Editing a miniprotein binder against an archaeal chaperone

The target is a type III secretion system chaperone from Archaea: MLTLSIVDHIASLLDSVDIKYTREDNVLMMRWKTDHFEDLKIKIVTNKDESWAYIVAPFTNFYEVEETKRMKLAYDMLKESWKANGVKFAIDDDDDIIVIAETNDTDLTGEEVRTLVGHVVHACDTLWEIYPA

The starting binder, which is the first template: MSIEDMSREELEALLATTNEYLWDGSYQTLDGESDNGGSIEELLEDYPEVAEYLRARYGFVLEEHDDDEAWNFAQRFADDLRAELAA

Modelled complex:
Amino acid sequence: MLTLSIVDHIASLLDSVDIKYTREDNVLMMRWKTDHFEDLKIKIVTNKDESWAYIVAPFTNFYEVEETKRMKLAYDMLKESWKANGVKFAIDDDDDIIVIAETNDTDLTGEEVRTLVGHVVHACDTLWEIYPA
Amino acid sequence: MSIEDMSREELEALLATTNEYLWDGSYQTLDGESDNGGSIEELLEDYPEVAEYLRARYGFVLEEHDDDEAWNFAQRFADDLRAELAA
């Protein structure tokens, strides 16, 4: 009997809905063309005990944003996180701005994975719109 | 070609190479469109042994399959390499 990792399972779900990805170890990598991005990179990773999967789009470091514009960006990220379904804007432990969706659903379907990826993609376009020039 | 006869170093190198071609072919939109076609054709041209493996094991013939199917067979090849490395 073979035991699939959560990454193996998610990879099979991506296959079932014809989403293209590459894999290095336990990271799945995707490239997306969106309304605002010509080559948006999204990765799927897990926590250490594989109890959670995360669909993550990393962006620039928060402190690279012009100082006078940081408060407005942070405020807008919080307000947009309230509006978004199943996805949030965050600043991670390295102070990088990210868009992230998460799931611990063991009964996840391919269509549900497609939906979560879609939420991340759409939120990334929102981030582009609020991001200071 | 028999991946069971390859060294670990050879398997890792071929997997890394296969992933580079898969990465180049993975450009997509939410509508399901892909406009990075042809990268898997290049893999099979550059590495005819991969084409022979896919033909022998899965009956894959590039001319009989569309780009999405070709990408899927290349991904299956990468999965086979990963399984051999894990053995």

Every structure and outcome here comes from computation, and no affinity has been measured.

1. What happens with the binder loop edits S26N and Y27S? The pair is predicted to be very damaging. In the template, S26 rests on target K20, and Y27 lies against target R31, K33 and E38. Serine would cover far less surface than tyrosine, but the variant has no reliable placement, and neither edit can be singled out.

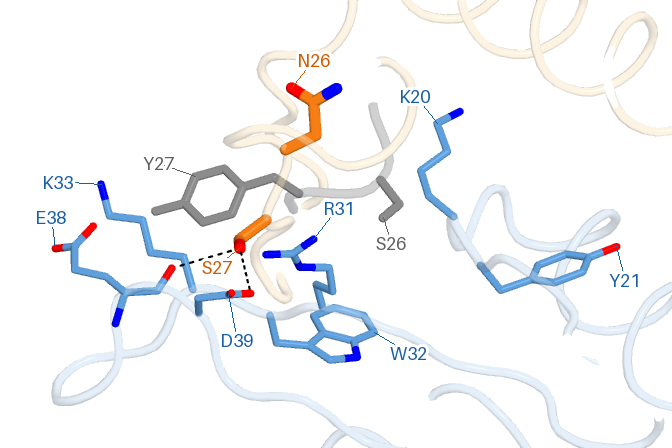
Binder edits S26N and Y27S, with old side chains gray, new ones orange, and target residues, including K20, R31 and E38, blue. Here and below, any dashes link polar atoms that lie close in one sampled model; the description keeps to bonds found in a majority of the models.

2. How does Q28M, in the same loop, fare? It underperforms in silico. Binder Q28 hydrogen-bonds to the backbone of target K20, packs against K20 and W32, and pairs its backbone with R31 and K33. The variant's position is uncertain, but methionine lacks glutamine's amide, which may explain the loss.

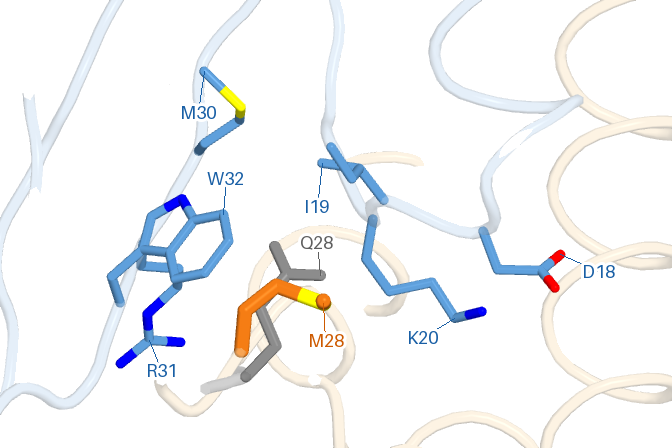
Q28M beside target K20, R31 and W32.

3. What follows from adding two positive charges, S34R and N36K? The variant is predicted to bind more weakly. The original residues only graze target K20 and R31, respectively. Both are positive too, so repulsion is plausible, though no dependable model shows it.

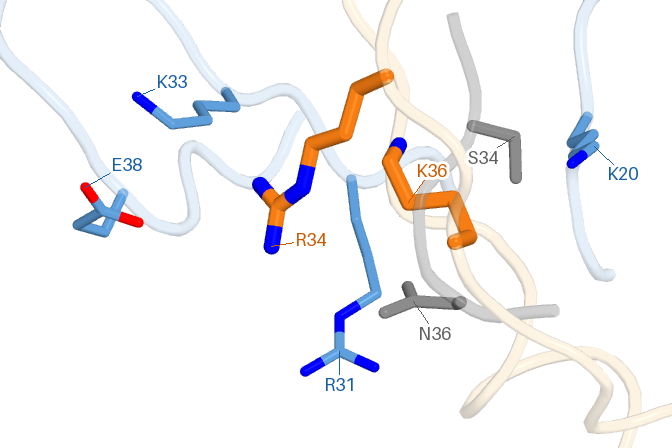
S34R and N36K near target K20 and R31.

4. What about Q28K with D68G? Together they are predicted to be severely harmful. The binder gives up both the Q28 amide and the helix 4 carboxylate that forms a salt bridge with target K20. Either could matter, and the new arrangement is unresolved.

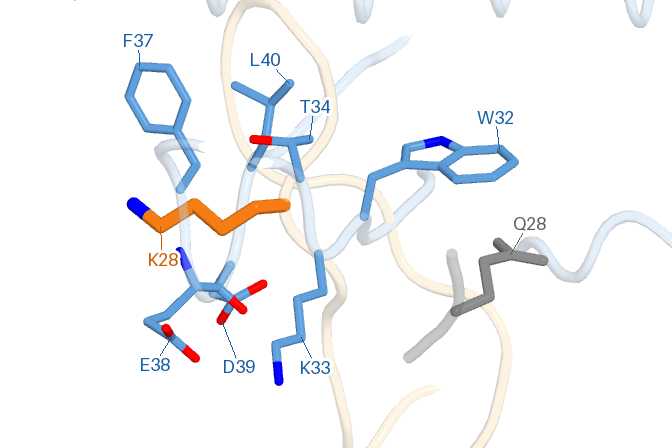
Q28K, laid onto the template's pose, with target W32, K33 and E38.

5. How does Q28L do alone? It underperforms badly in silico, with no convincing docked position. Leucine's side chain, like methionine's, cannot hydrogen-bond to the backbone of target K20, suggesting that hydrophobic packing is not enough here.

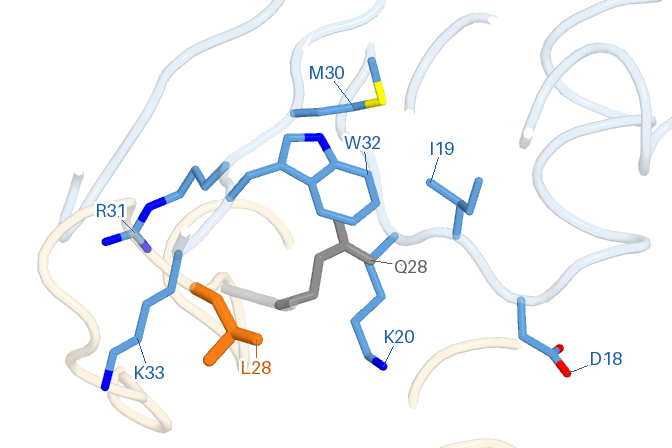
Q28L, laid onto the template's pose, near target K20 and W32.

6. What do D24N in helix 1 and Q75R in helix 4 bring? They are predicted to be advantageous, and both enter the template. Residue 24 only brushes target R31 before and after. Q75 packed on target Y21 and hydrogen-bonded to its backbone; R75 still packs and hydrogen-bonds with Y21, and adds a salt bridge to target D15. That charge pairing is a plausible source of the gain, although the edits are not tested apart.

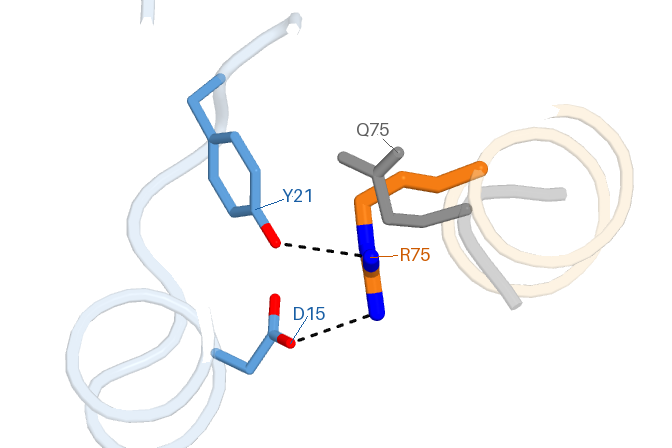
Q75R with target D15 and Y21.

7. What is the effect of the loop edit N36D? The variant is predicted to bind more tightly and becomes the template. Both side chains make only marginal contact with target K20, while binder G25 gains a backbone hydrogen bond to it. A negative charge may suit the nearby lysine, though no salt bridge appears.

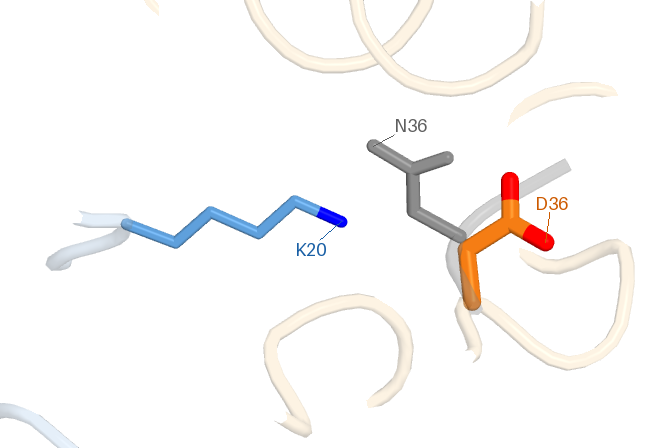
N36D near target K20.

8. How do Q28V and T29Q fare together? The predicted damage is large. In the template, Q28 hydrogen-bonds to the target backbone at K20 and R31, and T29 leans on target K33. Valine is short and nonpolar, so losing the amide may again count, but the variant's placement is unreliable and T29Q could contribute.

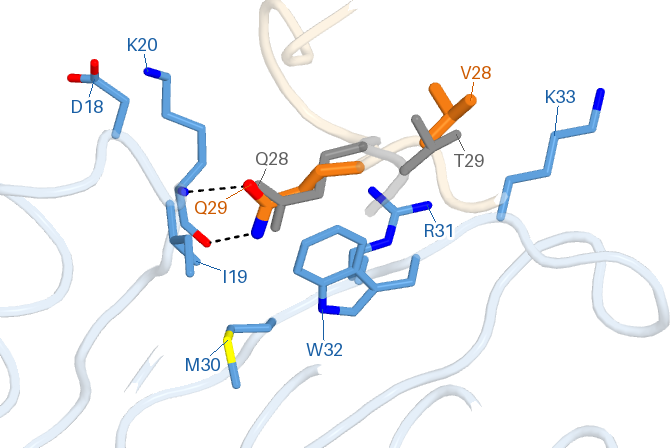
Q28V and T29Q beside target K20, W32 and K33.

9. What happens when W23R and L30E replace two hydrophobic residues with charged ones? The pair is predicted to be very harmful. Binder W23 spreads over target T22, M29, M30, R31 and K41, while L30 nestles among target W32, G118, V121 and H122. No trustworthy complex emerges, perhaps because burying charges at these sites is costly.

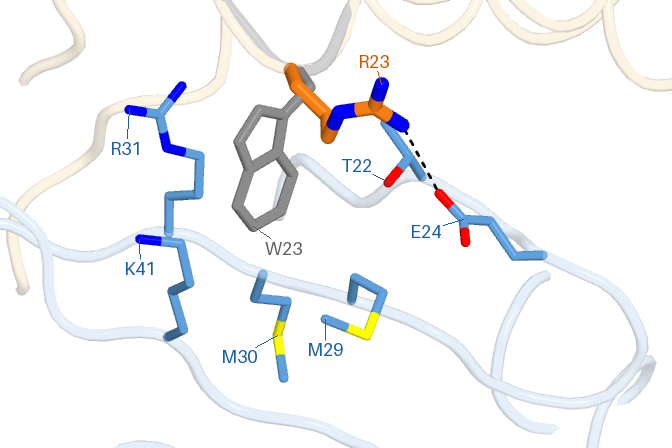
W23R with target T22, M29, M30, R31 and K41.

10. And L22H with Y27F? This variant falls far below the template in silico. L22 hardly reaches target T22, and Y27 now lies against target R31 and D39. Phenylalanine keeps the ring and drops the hydroxyl, but without a credible model the cause stays open.

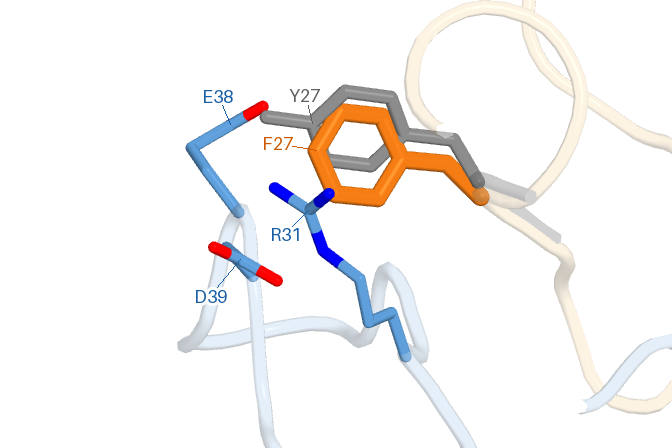
Y27F near target R31, E38 and D39.

11. What comes of Y27K with D66T? The variant outperforms the template by a wide margin in silico, and both edits are carried forward. K27 keeps tyrosine's packing on target R31 and D39, adds K33, and makes both a salt bridge to target E38 and a hydrogen bond to its backbone. These may outweigh the like charge of nearby R31. Residue 66 has no lasting target contact in either form, so lysine is the likelier contributor, though it is not tested alone.

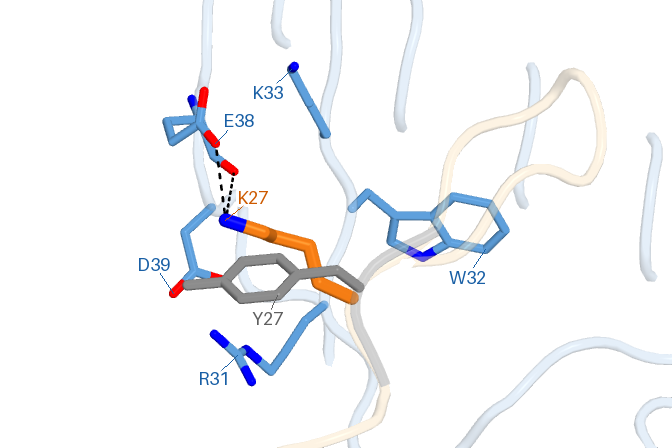
Y27K among target R31, K33, E38 and D39.

12. How does the template respond to L22N and N72T? Binding is predicted to be much weaker. Residue 22 still just grazes target T22, and residue 72 loses only a faint contact with target D18. These contacts do not explain so large a drop.

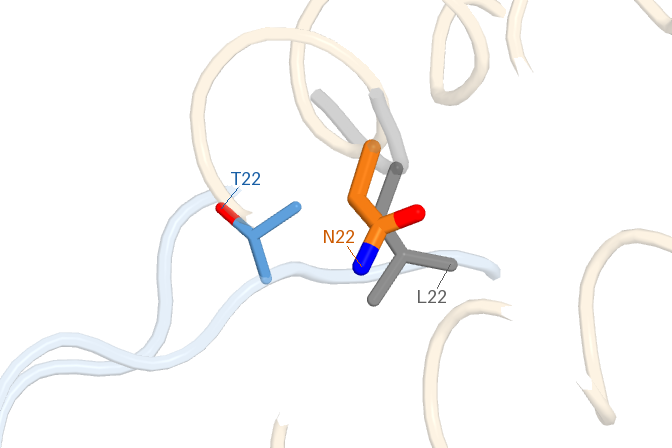
L22N beside target T22.

13. What does Q28R do? It is predicted to be highly damaging. Arginine keeps the packing on target K20 and W32 and the backbone pairing with R31 and K33, but loses the hydrogen bond to the K20 backbone and brings a positive charge near that lysine. Binder G25 and S34 also lose their bonds to K20, although N72 gains one. As with the earlier replacements, the site seems to prefer glutamine's neutral amide.

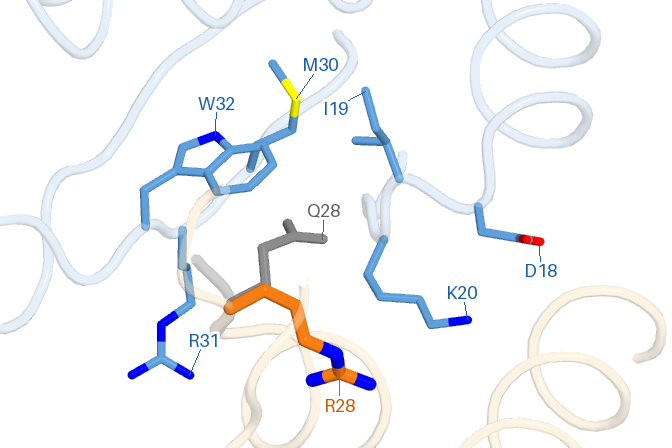
Q28R near target K20, R31 and W32.

14. How do K27R and W71I compare with the template? They underperform it sharply in silico. R27 stays positive and keeps the hydrogen bond to the backbone of target E38, yet loses the salt bridge and the packing on D39. In helix 4, W71 covered target K20 and Y21, whereas the smaller isoleucine reaches only K20. Either loss could be responsible.

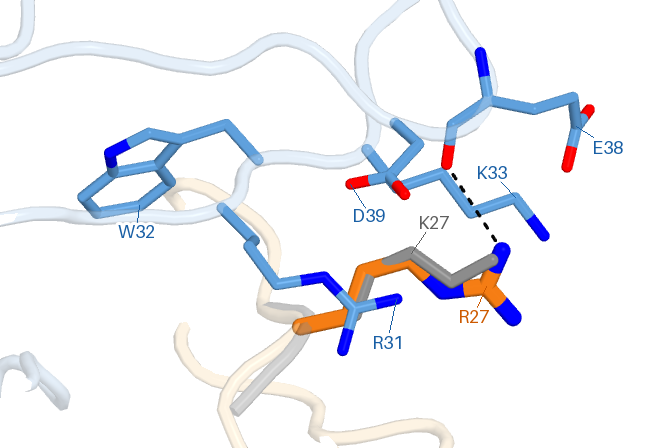
K27R with target R31, K33, E38 and D39.

15. What results from K27E with L30F? The variant is predicted to bind far more weakly. E27 replaces the salt bridge to target E38 with a like-charge encounter, and packs only on K33. F30 keeps target W32 and G118 and packs on R114, but loses V121 and H122. Repulsion and a poorer fit may both play a part.

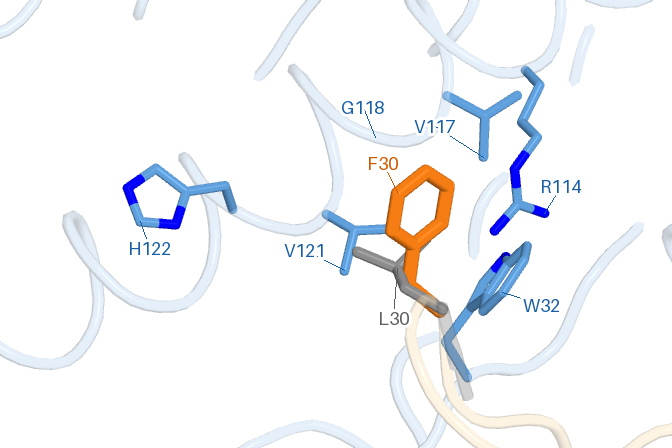
L30F among target W32, R114, G118, V121 and H122.

16. What about Q28M combined with L30I? Substantial harm is predicted. M28 keeps the backbone pairing and adds packing on target I19, but lacks the hydrogen bond to K20. I30 retains target V121 and shifts toward K33 and T34, abandoning W32, R114, G118 and H122. Leucine's shape may matter, though Q28M was already unfavorable alone on an earlier template.

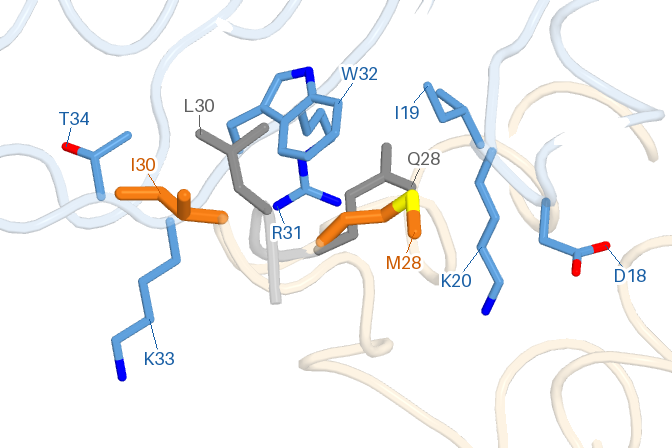
Q28M and L30I with target K20, W32, K33 and T34.

17. How do T29W and S34D fare? They underperform in silico. W29 keeps threonine's contact with target K33 and adds target T34. Binder D34, however, loses serine's hydrogen bond and packing with target K20, despite its complementary charge. The salt bridge from binder D68 to K20 also goes, as does W23's contact with target M30. The added packing apparently fails to compensate.

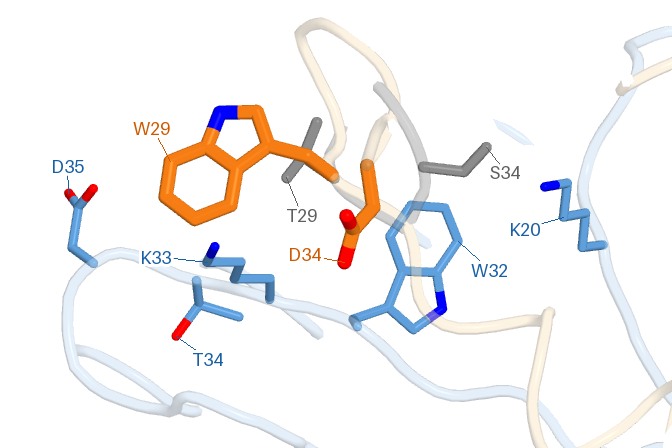
T29W and S34D near target K20, K33 and T34.

The best design overall comes from trial 11 and carries D24N, Y27K, N36D, D66T and Q75R. It far outperforms the start in silico, with a confidently modelled interface: MSIEDMSREELEALLATTNEYLWNGSKQTLDGESDDGGSIEELLEDYPEVAEYLRARYGFVLEEHTDDEAWNFARRFADDLRAELAA

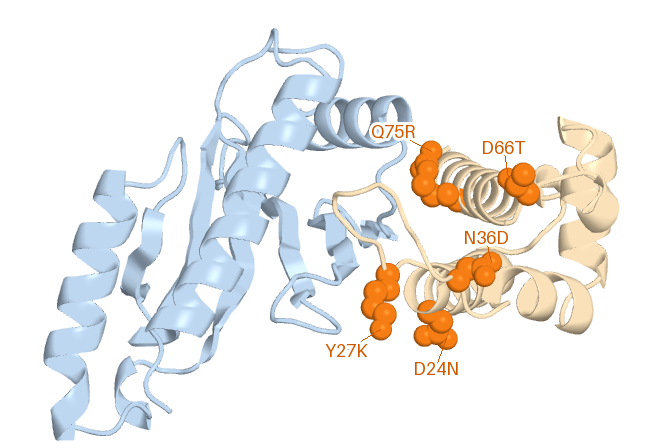
The final complex, with the target pale blue, the binder pale orange, and side chains that differ from the start as orange spheres.

What does this target want from a binder? The predictions favor a loop that pairs its backbone with target R31 and K33, with glutamine at 28 bonding to the backbone of target K20. This is the clearest preference, since methionine, leucine and arginine each do worse as single edits. Evidence from paired edits supports hydrophobic anchors on either side: tryptophan at 23 over target M29 to R31, and leucine at 30 between target W32 and the helix bearing V121.

The favored designs also match charges, with lysine at 27 for target E38 and arginine at 75 for target D15. They surround target K20 with binder S34, D68 and W71, with D36 nearby. The predictions discourage positive residues near K20, charges in place of the anchors, and an acid at 27. Even similar side chains call for caution, as variants with arginine at 27 or isoleucine at 30 lose contacts that the originals make.